# Editing an antibody against a DUF2442 protein

The target was a DUF2442 domain-containing protein from Bacillota: MLRPTAVKVEAVCAYQILVEFDNGEKKYFDVEPYIQGEWYGKLRILEYFKKVTTDGFTVVWPDGQDICPDELYDLGKLVS

The starting antibody Fv, numbered sequentially along each chain: VH: EVQLVESGGGLIQPGGSLRLSCVVSGFTSSRSGMSWIRQAPGKGLEWVSVIGYRGNTDYADSVKGRFTISRDSSQNTLYLQMNSLRAEDTAVYYCARGDYEGTAWGQGTLVTVSS VL: DIQMTQSPSPLSASVGDRVTITCQASQDINDLVNWYQQKPGKAPKLLIHDASSLQAGVPSRFSGSGSGTDFTFTISSLQPEDIATYYCQQFLETPKTFGGGTKVEIK

The two are predicted to dock like this:
């Protein structure tokens, strides 16, 4: 209830996404620090990275990689 | 540093069930997924399952429909519910973080499925 | 599923030898390969990630190379403490399959 949830997302350039939250805020989020390890490392493939969607709470990629909703909101940069 | 301790292994008959636990302690990155990997005695490593931060899961075909990975609400304990166990499920089961920054594996817990 | 074919297995070498282990993927996996070391009775330890990147704290005698389908792991000068089984793992697709392992022994 207290945390805004992701309602729209798109990839905007190599490893950055634009996320729209249910409170009307839009934030750029840098995914690059997450692109490591066996689960998230596939995101380095740009054609795969571009397939990001929202599940109504956070952002998710087709194989199920997601971003912690708190980090998505708190570390995102507001679009002025 | 991250520490992982598996438990819940033991001897079980075919068709039986066990639940494995992995208690995670120490500093952890929220960017990590958690995995189960197994190793049959004298054999190689086999990836079993993964769970993401929000609970998105995936499984190896050999266990799909029989095994369920889950996490408690604190995110500090990882579980593997194993149903309809078969002899080929006999292995040491490791829990692990799924990234290379904190490549922490537990020491494993042995599951033996035998009549 | 993506198969990872690892060779040789087993491998015997002398202290100081250059040791080379290869993995071949059944399809192009870019550079999405990890290399693990497992000593008897212990959990695996990550040595090389993303085909060629050395994990922090891992001695520089370990290295990796390759992309696409053919990957190589090298120990430049084998030490007694390097007795272990080595595994490659692909992480392009689930299941995140491992190679069959290469047991390295000292003569």
């Amino acid at each position: 209830m207290l945390r805004p949830t992701a309602v729209k997302v798109e990839a905007v350039c190599a490893y950055q996404i634009l996320v729209e939250f249910d409170n009307g805020e839009k934030k750029y989020f840098d995914v690059e620090p997450y692109i490591q390890g066996e689960w998230y490392g596939k995101l380095r493939i740009l054609e795969y990275f571009k397939k990001v969607t929202t599940d109504g709470f956070t952002v998710v990629w087709p194989d199920g990689q997601d971003i912690c909703p708190d980090e998505l909101y708190d570390l995102g940069k507001l679009v002025s | 540093e991250v520490q992982l301790v598996e438990s819940g292994g033991g001897l079980i008959q075919p068709g039986g069930s066990l639940r494995l636990s992995c208690v995670v302690s120490g500093f952890t990155s929220s960017r990590s997924g958690m995995s189960w990997i197994r190793q049959a005695p004298g054999k190689g490593l086999e990836w079993v399952s993964v769970i993401g931060y929000r609970g998105n899961t995936d499984y190896a075909d050999s266990v799909k429909g029989r095994f369920t990975i889950s996490r408690d609400s604190s995110q500090n304990t990882l579980y593997l519910q194993m149903n309809s166990l078969r002899a080929e499920d006999t292995a040491v089961y490791y829990c692990a973080r799924g990234d290379y920054e904190g490549t922490a594996w537990g020491q494993g817990t042995l599951v033996t499925v035998s009549s | 599923d993506i198969q990872m074919t690892q060779s040789p297995s087993p491998l015997s070498a002398s202290v100081g030898d250059r040791v080379t282990i290869t993995c071949q993927a059944s399809q192009d996996i870019n550079d999405l390969v990890n290399w693990y070391q497992q000593k008897p009775g212990k959990a695996p330890k990550l040595l090389i990630h993303d085909a060629s990147s050395l994990q922090a704290g891992v001695p520089s005698r370990f290295s990796g190379s390759g992309s696409g389908t053919d990957f190589t792991f090298t120990i430049s000068s084998l030490q007694p403490e390097d007795i272990a089984t080595y595994y490659c793992q692909q992480f392009l697709e689930t299941p995140k399959t491992f190679g069959g392992g290469t047991k390295v022994e000292i003569k």

All structures and binding outcomes here came from computed predictions, not measurements.

## Heavy Arg31 and Tyr53 to glutamate

The first mutant had glutamate in place of heavy Arg31, which rested against target Tyr34, and heavy Tyr53, which grazed target Asp66 and Cys68. Predicted affinity fell, and no reliable pose emerged. Two new negative charges near target Asp66 and Glu71 may have been repelled.

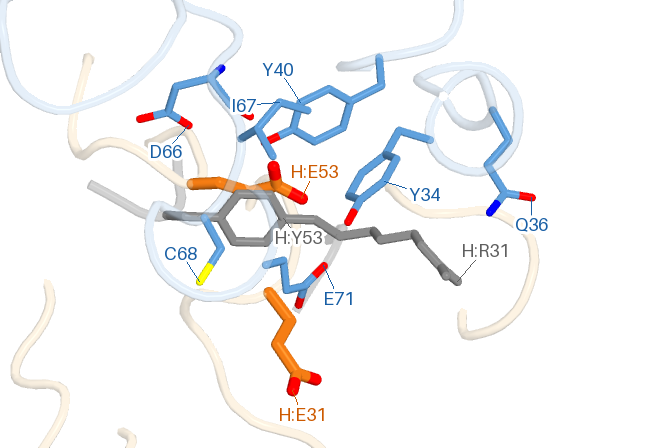
Glutamates at heavy 31 and 53, overlaid on the earlier pose near target Tyr34, Asp66 and Glu71, with old side chains gray, new ones orange and target residues blue. Each close-up shows one of several predicted models, with close polar atoms joined by dashes; the text counts only contacts that most of the models share.

## Heavy Tyr53 to tryptophan, light Phe91 to valine

Tryptophan went in place of heavy Tyr53, beside target Asp66 and Cys68, and valine in place of light Phe91, which covered target Gly37, Glu38 and Gly41. The modelled interaction got weaker, with its geometry uncertain. Glycines leave backbone exposed, which a flat ring may cover better than valine, though the tryptophan could also have been responsible.

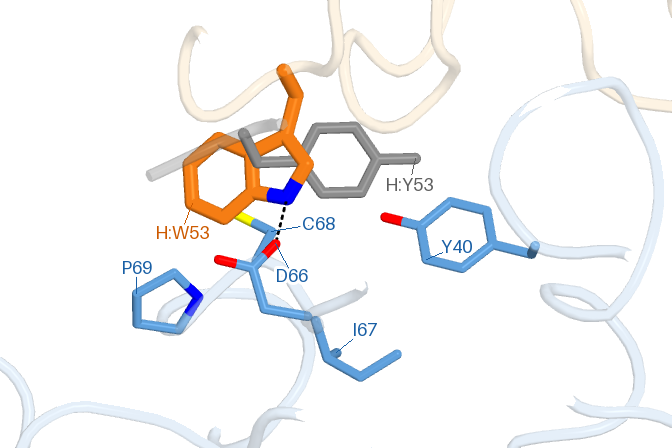
Tryptophan at heavy 53 near target Asp66 and Cys68.

## Heavy Ser32 to asparagine, Val50 to isoleucine, Asp99 to glycine, Tyr100 to phenylalanine

This mutant put asparagine in place of heavy Ser32, which brushed target Tyr40, and isoleucine in place of heavy Val50, which lay against target Trp39. Glycine and phenylalanine went in place of heavy Asp99 and Tyr100, both skimming target Gln36 and Gly37. It was a poorer predicted binder. With no dependable pose, the cause remained unclear.

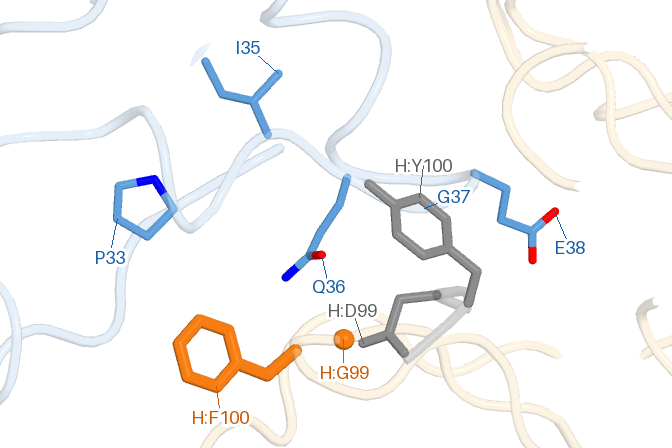
Glycine at heavy 99 and phenylalanine at heavy 100, overlaid on the earlier pose near target Gln36 and Gly37.

## Heavy Arg31 to glutamate, Gly98 to arginine

Glutamate in place of heavy Arg31, the neighbor of target Tyr34, came with arginine in place of heavy Gly98, which just reached target Trp39. Predicted affinity dropped, and the antibody could not be placed with confidence. Both mutants with heavy Glu31 had now lost ground, but neither isolated that edit.

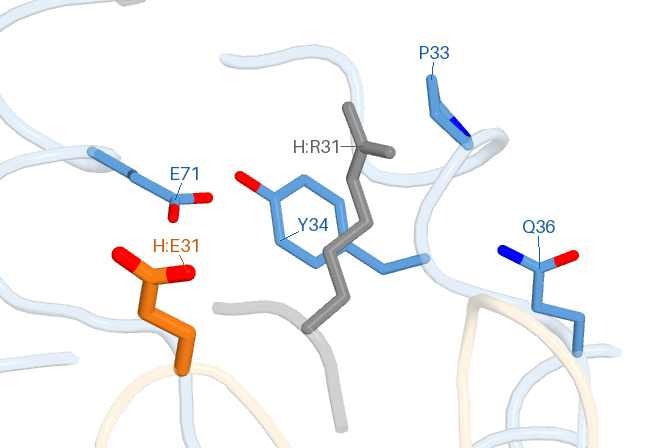
Glutamate at heavy 31, overlaid on the earlier pose near target Tyr34 and Glu71.

## Heavy Asp99 and light Leu32 to methionine

Methionine went in place of heavy Asp99, at the edge of target Gln36 and Gly37, and light Leu32, which leaned on target Lys42. The result was a poorer predicted binder, with no trustworthy pose to explain why. The starting antibody remained the current lead.

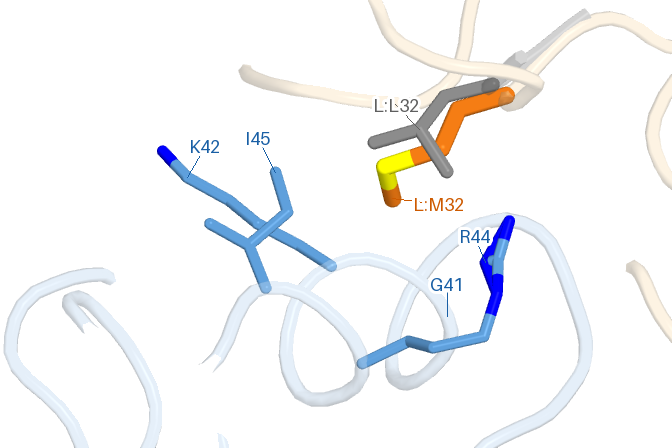
Methionine at light 32, overlaid on the earlier pose near target Lys42 and Arg44.

## Heavy Ser32 to glycine

The only edit was glycine in place of heavy Ser32, which had slight contact with target Tyr40. The modelled interaction got stronger, and this mutant became the current lead. The glycine only grazed target Trp39 and Tyr40, so direct contacts explained little. Removing the side chain may have let the CDR-H1 loop settle more comfortably.

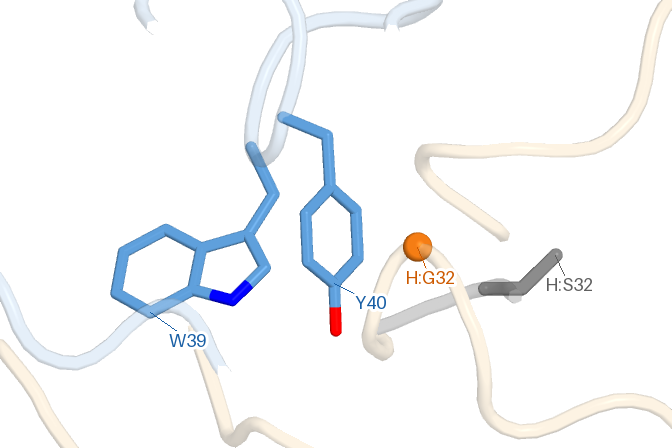
Glycine at heavy 32 beside target Trp39 and Tyr40.

## Heavy Arg31 to lysine, Gly33 to threonine

In the current lead, heavy Arg31 touched target Tyr34, formed a backbone hydrogen bond with Tyr40 and made a salt bridge with Glu71. Heavy Gly33 skimmed target Trp39 and Tyr40. With lysine in place of Arg31 and threonine in place of Gly33, predicted affinity fell sharply, leaving no credible pose. Lysine kept the charge, so perhaps arginine's shape mattered, or threonine crowded the target's rings.

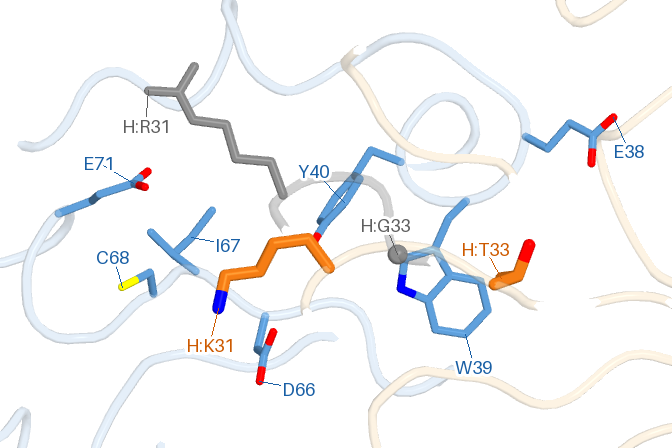
Lysine at heavy 31 and threonine at heavy 33 near target Trp39, Tyr40 and Glu71.

## Heavy Gly32 to arginine, light Asp50 to glutamate

Arginine went in place of heavy Gly32, next to target Trp39 and Tyr40, and glutamate in place of light Asp50, a salt-bridge partner of target Arg44. The modelled interaction got much weaker, and its arrangement was unresolved. Arginine may have been too bulky, or the longer acid may have misaligned the salt bridge.

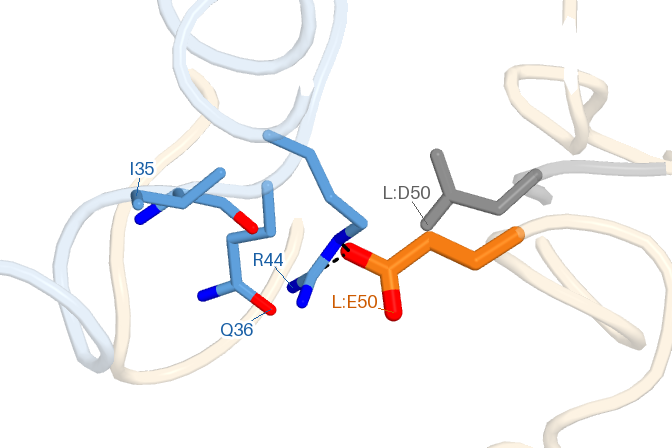
Glutamate at light 50 near target Gln36 and Arg44.

## Heavy Gly98 to serine, light Thr94 to tyrosine

This mutant carried serine in place of heavy Gly98, which brushed target Gln36 through Glu38, and tyrosine in place of light Thr94, which had no lasting target contact. It was a far better predicted binder and became the current lead.

The serine hydrogen-bonded to the backbone of target Glu38, while the tyrosine grazed target Trp39 and Asp63. Heavy Arg31 traded target Tyr34 and Glu71 for packing on Cys68 and a salt bridge with Asp66, and heavy Ser35 lost its hydrogen bond to target Glu38. The gain may have reflected this wider reseating, and neither edit could be credited alone.

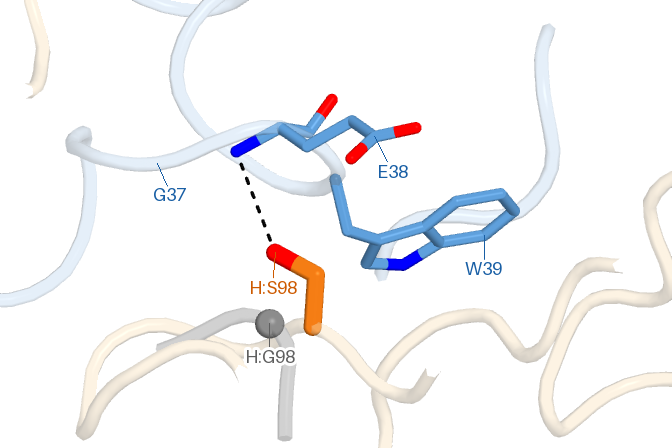
Serine at heavy 98 beside target Gly37, Glu38 and Trp39.

## Heavy Arg54 to tryptophan

Heavy Arg54 formed salt bridges with target Asp55 and Asp66 and lay against Val60 and Gly64. With tryptophan in place of Arg54, predicted affinity fell steeply. The ring packed against target Phe57, Thr58 and Asp66 and hydrogen-bonded to Asp66, but both salt bridges disappeared, as did heavy Arg31's bridge to that aspartate. This acidic patch apparently needed positive charge more than aromatic surface.

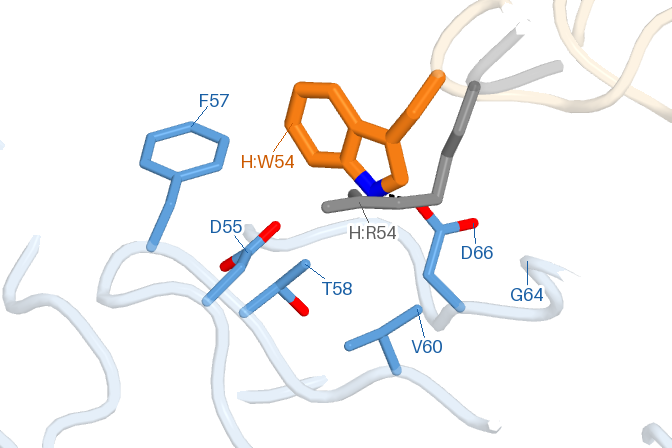
Tryptophan at heavy 54 among target Asp55, Phe57, Thr58 and Asp66.

## Heavy Ser98 to histidine, light Phe91 to tyrosine

Histidine went in place of heavy Ser98, which bonded to the backbone of target Glu38, and tyrosine in place of light Phe91, which covered target Gly37 and Glu38. Predicted affinity rose, and both edits entered the current lead.

The histidine packed against target Glu38 and hydrogen-bonded to it, while the tyrosine preserved the ring's contacts. Light Asn34 also gained a hydrogen bond to Glu38, although light-chain packing on target Arg44 and Ile45 was lost. Better polar partnering of the glutamate may have outweighed that loss.

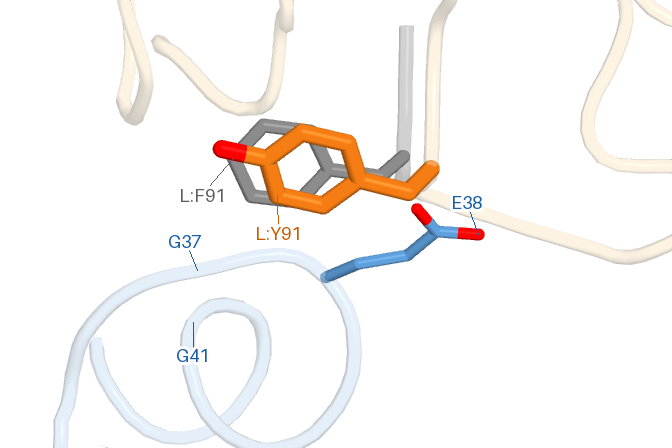
Tyrosine at light 91 over target Gly37, Glu38 and Gly41.

## Heavy Asn56 to lysine

Next came lysine in place of heavy Asn56, which hydrogen-bonded to the backbone of target Asp63. Predicted affinity held about level, so the current lead stayed. The lysine bonded to the backbone of target Pro62 and rested against Asp63 without a salt bridge, seemingly an even trade.

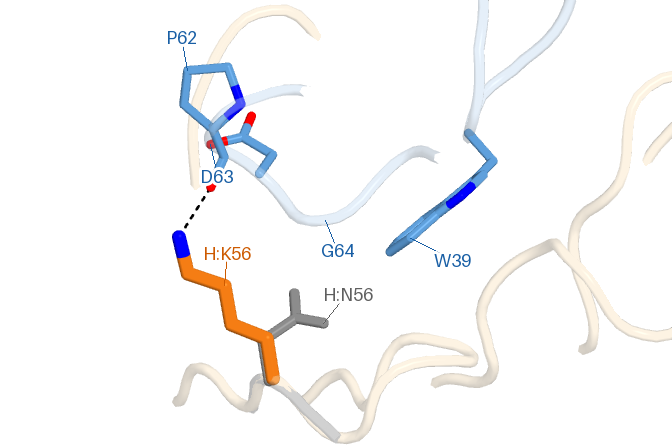
Lysine at heavy 56 beside target Pro62 and Asp63.

## Heavy Gly33 to phenylalanine, Gly52 to methionine

Phenylalanine went in place of heavy Gly33 and methionine in place of heavy Gly52, both of which lightly touched target Trp39. This mutant was a much poorer predicted binder. The phenylalanine pressed against target Glu38 and Trp39, but the methionine found no steady partner. Heavy Arg31, Arg54 and Asn56 all lost contacts while the light chain gained some, suggesting that the added bulk tilted the antibody.

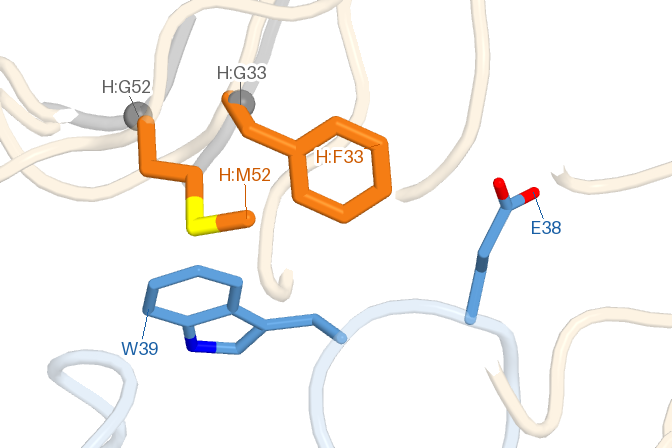
Phenylalanine at heavy 33 and methionine at heavy 52 near target Glu38 and Trp39, with the old binder overlaid on the new pose.

## Heavy Gly52 to alanine, Asn56 to lysine, His98 to serine, light Lys96 to leucine

Alanine went in place of heavy Gly52, near target Trp39, and lysine in place of heavy Asn56, bonded to target Asp63's backbone. Serine and leucine went in place of heavy His98 and light Lys96, which both packed on and hydrogen-bonded to target Glu38. The modelled interaction got stronger, making this the current lead.

The alanine nestled against target Trp39 and Gly64, and the lysine against Pro62 and Asp63. Serine and leucine touched target Glu38 without the old hydrogen bonds, and light Gln89 lost its bond there too. Snugger packing may have compensated. Lysine alone had made little difference, which pointed to the other edits or their combination.

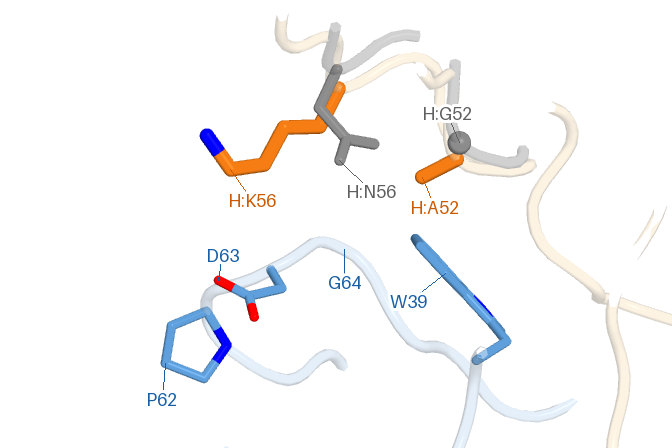
Alanine at heavy 52 and lysine at heavy 56 near target Trp39, Pro62, Asp63 and Gly64.

## Heavy Thr103 to methionine

This mutant had methionine in place of heavy Thr103, which only brushed target Glu38. The modelled interaction was essentially unchanged, and the edit was not kept. Heavy Ser98 gained a hydrogen bond to target Trp39's backbone, but the methionine remained at the fringe of Glu38, probably too peripheral to matter.

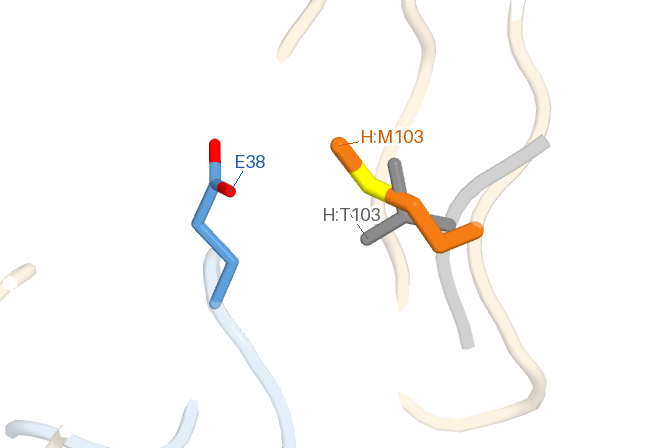
Methionine at heavy 103 near target Glu38.

## The final design and what the target wanted

The best design carried heavy Gly32, Ala52, Lys56 and Ser98, with light Tyr91, Tyr94 and Leu96. It was a far better predicted binder than the start, with a confidently modelled interface.

Its sequence: VH: EVQLVESGGGLIQPGGSLRLSCVVSGFTSSRGGMSWIRQAPGKGLEWVSVIAYRGKTDYADSVKGRFTISRDSSQNTLYLQMNSLRAEDTAVYYCARSDYEGTAWGQGTLVTVSS VL: DIQMTQSPSPLSASVGDRVTITCQASQDINDLVNWYQQKPGKAPKLLIHDASSLQAGVPSRFSGSGSGTDFTFTISSLQPEDIATYYCQQYLEYPLTFGGGTKVEIK

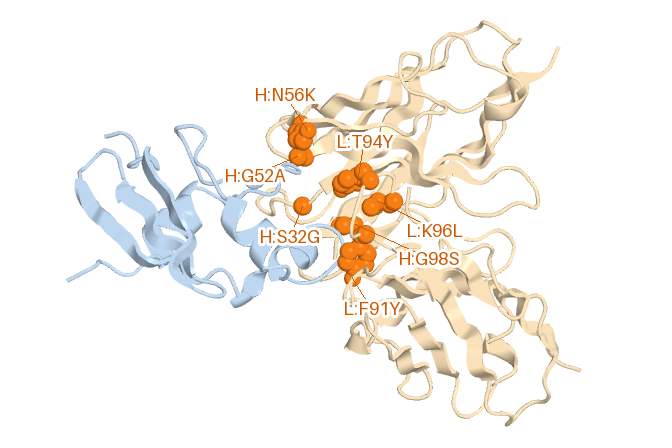
The final complex, with the target pale blue, the binder pale orange and side chains that differ from the start as orange spheres.

The predictions favored complementary charges on two patches. Heavy Arg54 paired with target Asp55 and heavy Arg31 with target Asp66, while light Asp31 and Asp50 paired with target Arg44. The clearest single-edit evidence was for keeping arginine at heavy 54.

Around target Trp39 and Tyr40, the models preferred compact heavy-chain residues: glycine at 32 and 33, valine at 50 and alanine at 52. Target Glu38 was held by a ring at light 91, a hydrogen bond from light Asn34, and packing from light Leu96 and heavy Ser98. Heavy Tyr100 covered target Tyr34 and Tyr40, and light Leu32 and Leu92 supplied nonpolar contact with target Lys42. Heavy 56 and 103 tolerated the alternatives tried.

The predictions argued against giving up the charge at heavy 54. More tentatively, since these edits came in combinations, they disfavored acids at heavy 31 and 53, larger side chains at heavy 32 and 33, a long one at heavy 52, and losing the ring at light 91.